The target is a DUF4145 domain-containing protein from Bacillota, or possibly one domain of it.

Target sequence: MGLGLEFFQFDTCAYPKDERIILYELPKIVEQSYAEAVKCEKAKAYIACTVMVGRALEAVCKDFVPETKTIHHGLKKMNENGFVSEEILEWANELKYLRNHGAHASNIEISDKDSKDALDFLQAILEILYHLRPRFNDIKNRHSK

Starting minibinder, 79 residues: SEREKVKRVLKEFAEELRKVAEEKGLIFEYIELPTGRVYFVILSKEGKLKAVMALPSKISEEEARRRLRRFLEFVKRKL

Backbone model:
Amino acid sequence: MGLGLEFFQFDTCAYPKDERIILYELPKIVEQSYAEAVKCEKAKAYIACTVMVGRALEAVCKDFVPETKTIHHGLKKMNENGFVSEEILEWANELKYLRNHGAHASNIEISDKDSKDALDFLQAILEILYHLRPRFNDIKNRHSK
Amino acid sequence: SEREKVKRVLKEFAEELRKVAEEKGLIFEYIELPTGRVYFVILSKEGKLKAVMALPSKISEEEARRRLRRFLEFVKRKL
């Protein structure tokens, strides 16, 4: 259920779901990590997919908050600056959990749904930061008078 | 056409979301990318992102209405 509408906002089209959207103007490391994550999902390599999602998120955090030590810290700082919502921050905690278990040998299974959700969330973050954020200042200025 | 029906739904909900956002002291904005992907964005007056709904370029009228109704309900109840 959409406990956060951001989860539904990134429609993974129930019918059919055979394409990821094309994202523009990404830093090279972010783009490479996202592309690898998509390849992993298609190959049903779910653990590898979550690891690549984590790598992409780390790269995003370092792009916006160069002093980032953890994905959580970086995303929290970005939320304070108004670039990501509180619900996205909550999702970051779930992705951190999955990434840690994917990057370390553990008993936790990573399902097709976990992988798909992680990639959907990463796509959401990238859309917000690289497609939408450049417009936020203009939007605010149009409404602040 | 189906595209025209979808555009009508988008406009209908954008008008409603703008009204609700104004009542709550928030900013509503509609953004369409060259690819046809659209975003319904809610910001605080300070420019902080509060919510966003993204829709694919190819979506049925019924599905667009369903998702936007859920987004509108979220904005009304949680923001």

The site includes a helical stretch of the target from Gln123 to His143, the region around Gly82, and a loop-rich segment from Asp11 to Tyr24. Every structure and effect described here is computed, not measured.

Each step mutates the reference, the best binder so far, which is replaced only when a variant ranks better.

## Step 1: Arg37

Binder Arg37, on strand 2, lies against target Ile21 and forms a salt bridge with Glu127. What does Arg37→Glu do?

Predicted binding is greatly reduced, and the binder cannot be placed reliably. Reversing the charge probably turns attraction to target Glu127 into repulsion.

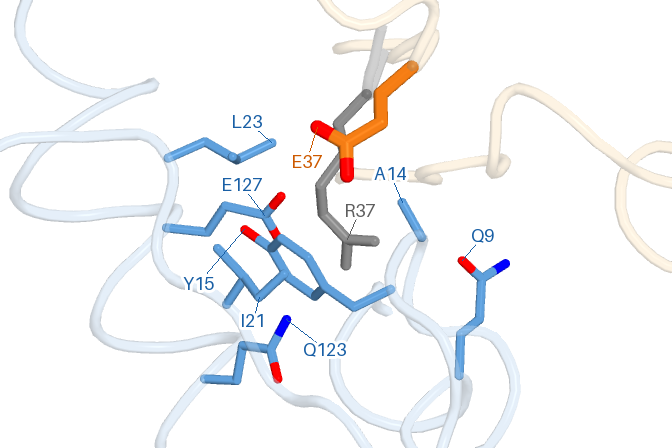
Arg37→Glu, with the old side chain gray, the new one orange, and target residues including Ile21 and Glu127 blue. In every panel, a dashed line is a polar contact in that particular model; the description keeps to bonds found in a majority of the models.

## Step 2: Leu43

Binder Leu43, on strand 2, rests on target Phe136 and Ile139. How does Leu43→Ile fare?

The mutation is predicted to be about neutral and is not kept. The binder shifts, but isoleucine meets the same partners, suggesting that either hydrophobic shape serves.

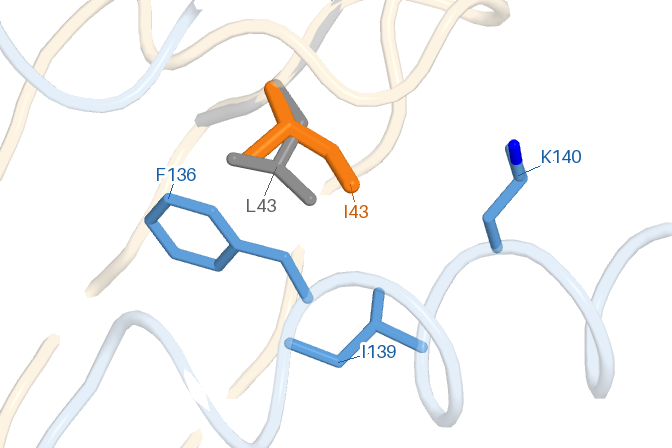
Leu43→Ile beside target Phe136, Ile139 and Lys140.

## Step 3: Arg37

What if Arg37→Pro replaces the binder arginine that contacts target Ile21 and Glu127?

This variant ranks far worse and has no dependable pose. Proline cannot form the salt bridge and, lacking a backbone NH, may also distort strand 2.

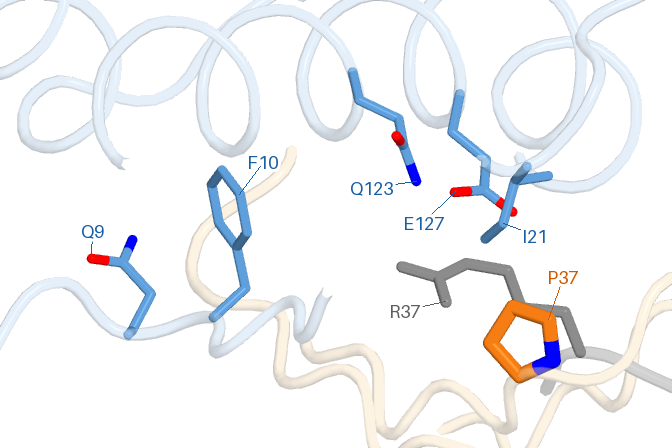
Arg37→Pro near target Ile21, Gln123 and Glu127.

## Step 4: Glu46

Glu46, in a binder loop, only grazes target Lys140. What follows from Glu46→Ile?

The result is a poorer predicted binder whose placement is uncertain. The acid may offer a loose attraction to the lysine, or the loop may accommodate a branched hydrophobic residue badly.

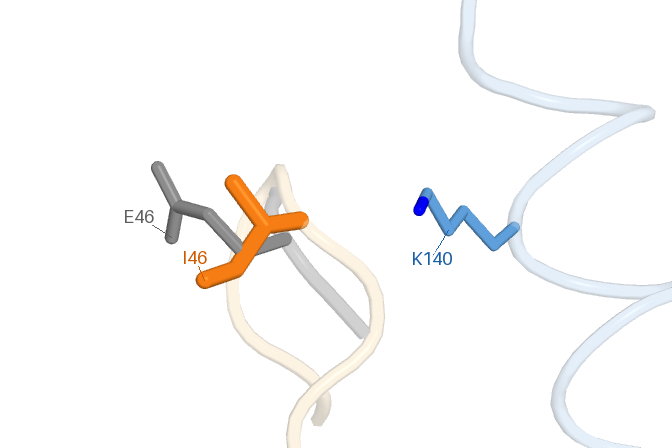
Glu46→Ile near target Lys140, with the variant laid onto the reference pose.

## Step 5: Lys7 and Leu26

Neither Lys7, in the binder's helix 1, nor Leu26, in a loop, consistently touches the target. How do Lys7→Arg and Leu26→Phe perform together?

Predicted binding is improved, and both mutations enter the reference. Neither new residue engages the target, but the pose shifts. Binder Arg37 gains a salt bridge to target Glu19, and binder Val52 gains a backbone hydrogen bond to target Thr12 and contact with Cys13. The effect appears indirect and cannot be assigned to either mutation alone.

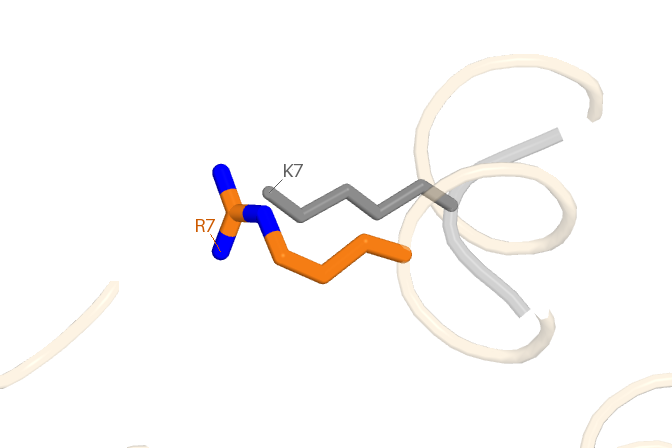
Lys7→Arg, with no target residue close enough to draw.

## Step 6: Tyr39

Binder Tyr39, on strand 2, touches target Glu127 and Leu132 and hydrogen-bonds to the former. What is the effect of Tyr39→Trp?

The variant ranks better and becomes the reference. Tryptophan keeps those interactions and adds target Ala124 and Ile128. Its larger ring likely covers more hydrophobic surface while still donating a hydrogen bond. The pose moves again, costing binder Val52 its backbone bonds to the target.

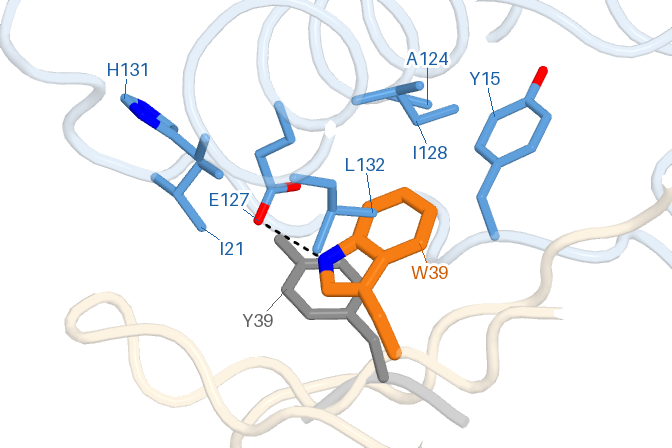
Tyr39→Trp among target Ala124, Glu127, Ile128 and Leu132.

## Step 7: Lys48

Binder loop residue Lys48 hydrogen-bonds to the backbone of target Glu80 and lies against Gly82. What happens with Lys48→Pro?

It is predicted to be strongly deleterious, and no reliable complex emerges. Proline cannot donate that hydrogen bond, and its rigid ring may reshape the loop.

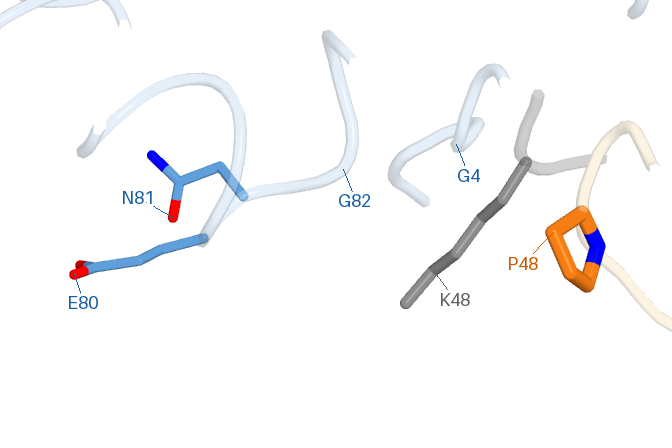
Lys48→Pro beside target Glu80, Asn81 and Gly82.

## Step 8: Trp39

Binder Trp39 spans target Ala124, Glu127, Ile128 and Leu132. How does Trp39→Ile compare?

It ranks far worse. Of those partners, isoleucine retains only Leu132, and the hydrogen bond disappears. Hydrophobicity alone seems insufficient without the ring's reach and polar group.

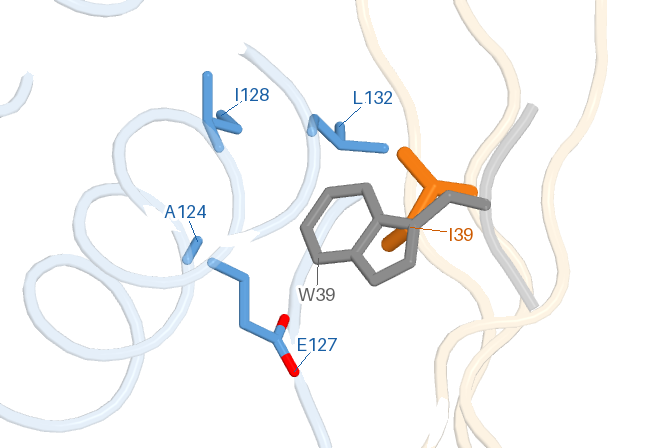
Trp39→Ile with target Ala124, Glu127, Ile128 and Leu132.

## Step 9: Glu46 and Leu55

Binder Glu46 brushes target Lys140, and binder Leu55, on strand 3, brushes target Pro16. What comes of combining Glu46→Ala with Leu55→Phe?

Predicted binding is sharply reduced. Alanine remains marginal, phenylalanine finds no lasting target contact, and binder Ala54 loses its backbone bond to target Ala14. The larger ring may disturb strand 3, but removing the acid could also contribute.

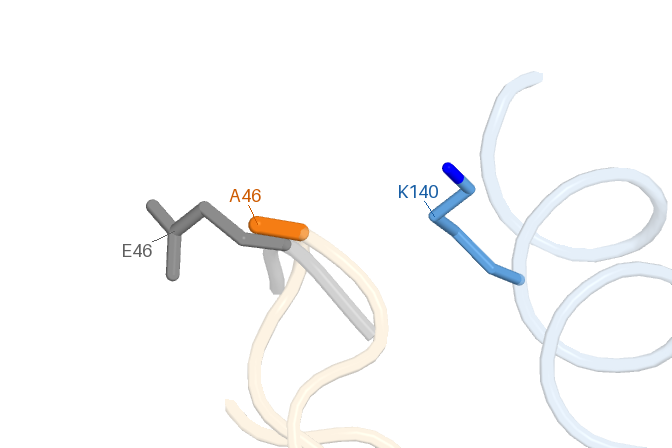
Glu46→Ala near target Lys140.

## Step 10: Ile31

On strand 1, binder Ile31 sits against target Leu132 and Arg135. Where does Ile31→Phe rank?

It ranks worse, although phenylalanine keeps both partners and adds target Ile139. Elsewhere, binder Leu49 loses touch with target Ser85. The local contacts do not explain the decline.

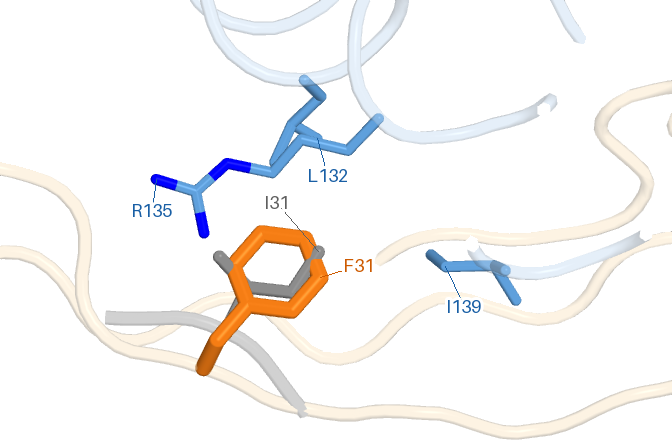
Ile31→Phe beside target Leu132, Arg135 and Ile139.

## Step 11: Lys45

Binder loop residue Lys45 makes only glancing contact with target Lys140. What does Lys45→Asp bring?

The variant is a much poorer predicted binder. Aspartate has no regular target partner, and binder Leu49 parts from target Ser85. These small changes hardly account for the drop, though the charge reversal might alter the loop.

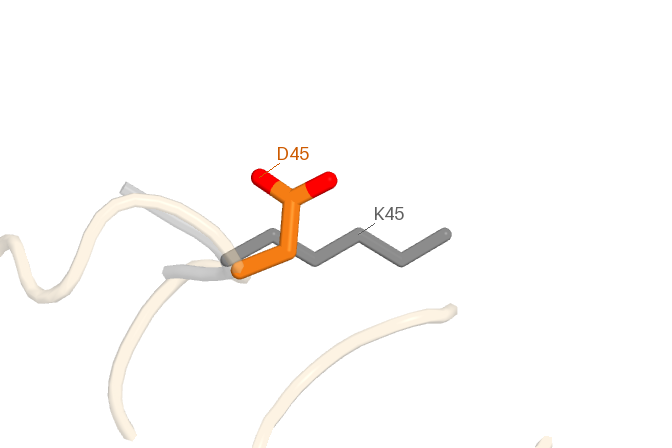
Lys45→Asp, with no target residue within drawing range.

## Step 12: Arg37

Binder Arg37 now contacts target Pro16 and Ile21 and forms salt bridges with Glu19 and Glu127. How does Arg37→Asn turn out?

It is predicted to be highly deleterious, leaving the pose unresolved. Asparagine is short and neutral. Together with the glutamate and proline results, this suggests a need for length and positive charge.

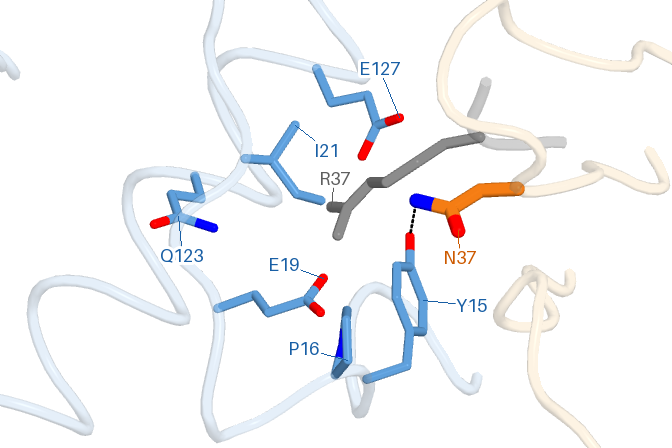
Arg37→Asn among target Pro16, Glu19, Ile21 and Glu127.

## Step 13: Phe74

Binder Phe74, in helix 2, initially touches target Leu5 but has no persistent partner in the current reference. What about Phe74→Lys?

This is a better predicted binder, and it becomes the reference. Lysine forms a salt bridge with target Asp11, while binder Val52 regains its backbone bond to target Thr12. A complementary charge plausibly puts an idle position to use.

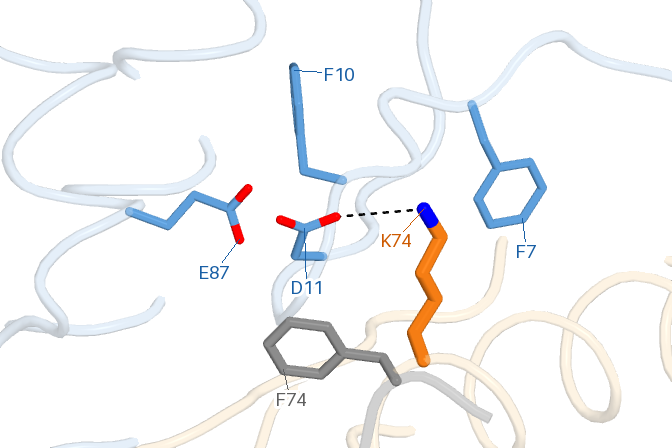
Phe74→Lys near target Phe7, Phe10, Asp11 and Glu87.

## Step 14: Trp39

Binder Trp39 now touches target Tyr15, Ile128 and Leu132 and still hydrogen-bonds to Glu127. What does Trp39→Leu do?

Predicted binding is greatly reduced, with no trustworthy placement. Like isoleucine, leucine lacks the aromatic surface and hydrogen-bond donor shared by tyrosine and tryptophan, and either feature could matter.

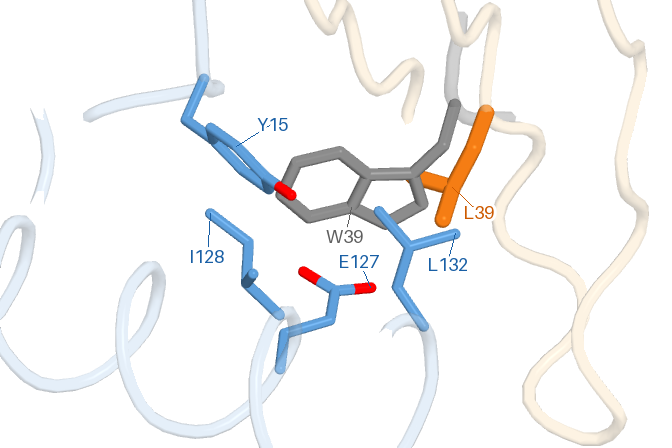
Trp39→Leu with target Tyr15, Glu127, Ile128 and Leu132.

## Step 15: Glu29

Binder Glu29, on strand 1, leans on target Ile139 and forms a salt bridge with Arg142. How does Glu29→Trp fare?

The variant ranks far worse, and its pose is doubtful. The bulky ring may fit poorly against the target helix, and it removes a negative charge from beside a basic patch.

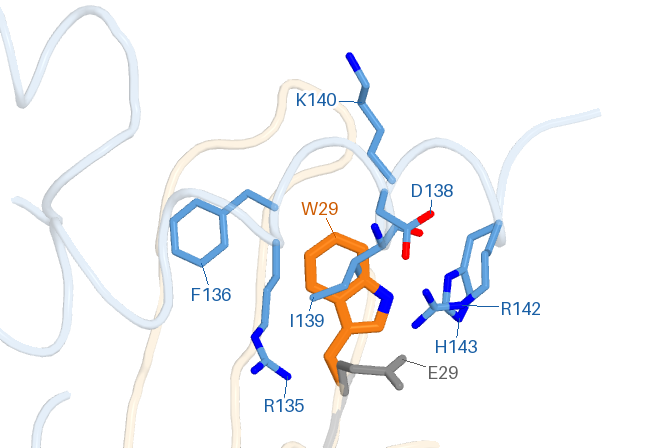
Glu29→Trp laid onto the reference pose, near target Ile139, Arg142 and His143.

## Step 16: Glu63

In helix 2, binder Glu63 just reaches target Gly4. What results from Glu63→Val?

The mutation is predicted to be deleterious. Valine makes no consistent target contact, and amid other rearrangements binder Lys74 loses its salt bridge to target Asp11. Valine's low helix propensity may unsettle helix 2.

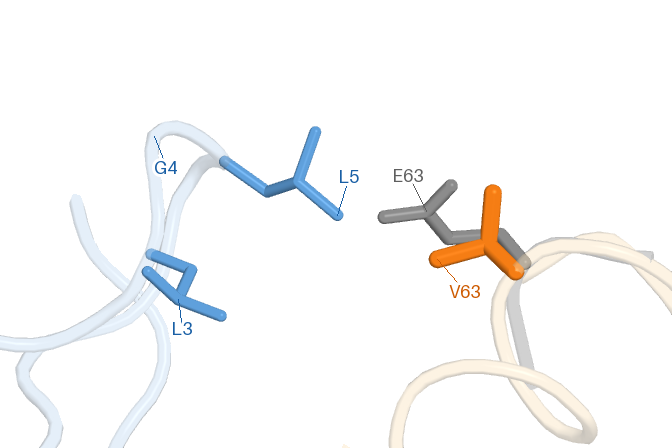
Glu63→Val near target Leu3, Gly4 and Leu5.

## Step 17: Leu49

Binder loop residue Leu49 nestles against target Phe83, Val84 and Phe136, with a backbone hydrogen bond to Gly82. How does Leu49→Ile compare?

It gives a far poorer predicted binder. Isoleucine keeps target Phe136 but otherwise moves to Ser85 and Ile88, losing the backbone bond. Binder Lys48 also loses its bond to target Glu80. Branching closer to the backbone probably changes how the loop sits.

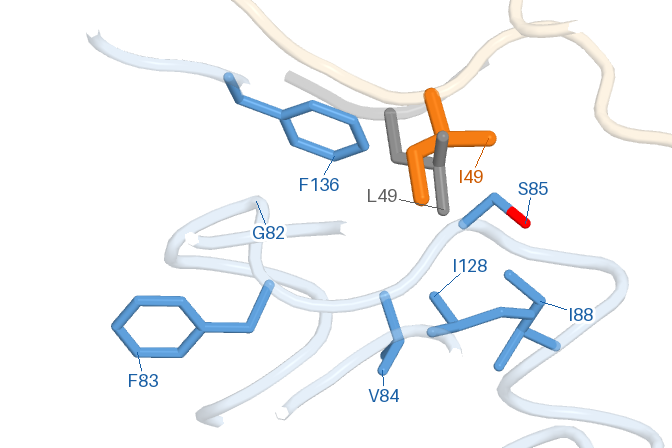
Leu49→Ile among target Gly82, Phe83, Val84, Ser85, Ile88 and Phe136.

## Step 18: Val52

Binder Val52, on strand 3, pairs its backbone with target Thr12 and Ala14 and touches Cys13. What happens with Val52→Leu?

It ranks far worse. Those backbone bonds survive, but leucine contacts target Ile128 in place of Cys13. Binder Leu49 and Lys74 lose their bonds to target Gly82 and Asp11, respectively, so the longer side chain may push other parts out of alignment.

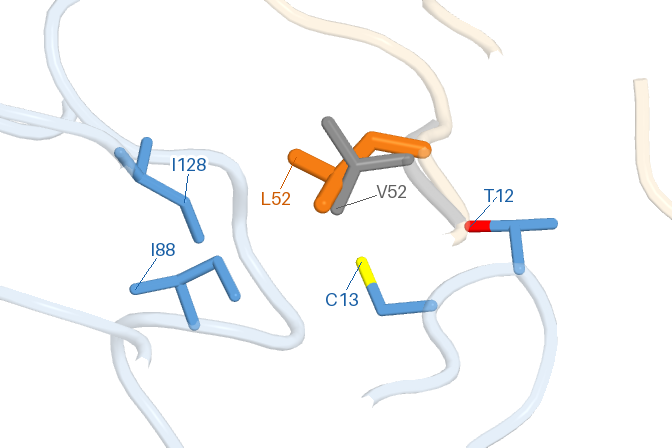
Val52→Leu beside target Thr12, Cys13, Ile88 and Ile128.

## Step 19: Val38

Binder Val38, on strand 2, has no sustained contact with the target. What is the effect of Val38→Thr?

It is predicted to be beneficial and is kept. Threonine also stays off the interface, but binder Thr35 now touches target Ile21 and hydrogen-bonds to Glu127, while binder Glu29 loses its salt bridge to target Arg142. A subtle adjustment of the strand and adjoining loop may explain the gain.

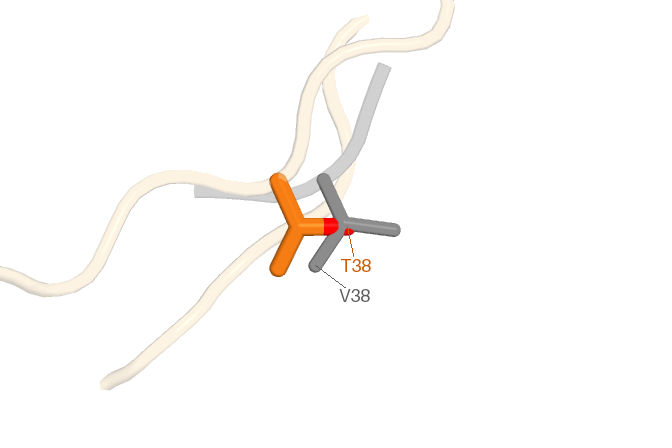
Val38→Thr, with no target residue near enough to show.

## The resulting design

The best design carries Lys7→Arg, Leu26→Phe, Val38→Thr, Tyr39→Trp and Phe74→Lys. It ranks far better than the start, and its interface is predicted with confidence.

Final sequence: SEREKVRRVLKEFAEELRKVAEEKGFIFEYIELPTGRTWFVILSKEGKLKAVMALPSKISEEEARRRLRRFLEKVKRKL

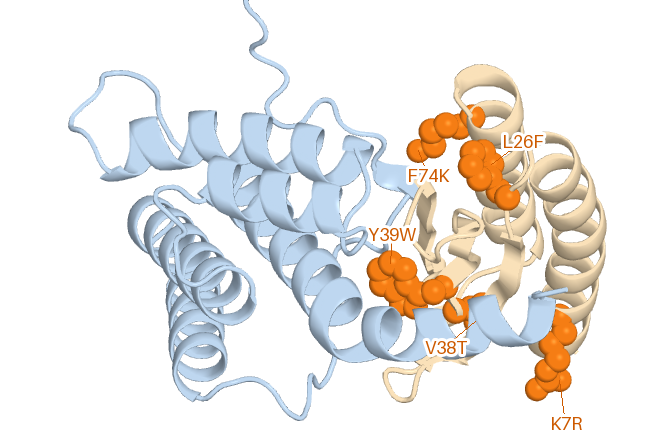
The final complex, with the target pale blue, the binder pale orange, and side chains that differ from the start as orange spheres.

The predictions favor a binder whose strand 2 presents two side chains to target Glu127: a long, positive arginine at position 37 and an aromatic hydrogen-bond donor at 39, with tryptophan ahead of tyrosine. Binder position 43 covers target Phe136 and Ile139 with either leucine or isoleucine.

Shape appears stricter where the backbones meet. Binder Leu49 is preferred to isoleucine beside target Gly82, and binder Val52 to leucine near target Cys13. Around these, the predictions favor binder Lys48 by the backbone of target Glu80, binder Glu29 by target Ile139 and His143, and binder Lys74, which ends up pairing with both Asp11 and Glu87 of the target. Away from the interface, binder Thr38 and the combination of Arg7 and Phe26 seem to help indirectly.

In the binder, the predictions disfavor proline at 37 or 48, acidic or short residues at 37, aliphatic residues at 39, and aromatic bulk at 29 or 31. They also argue for caution at Lys45, Glu46 and Glu63, where the replacements tried rank worse even though the original residues scarcely meet the target.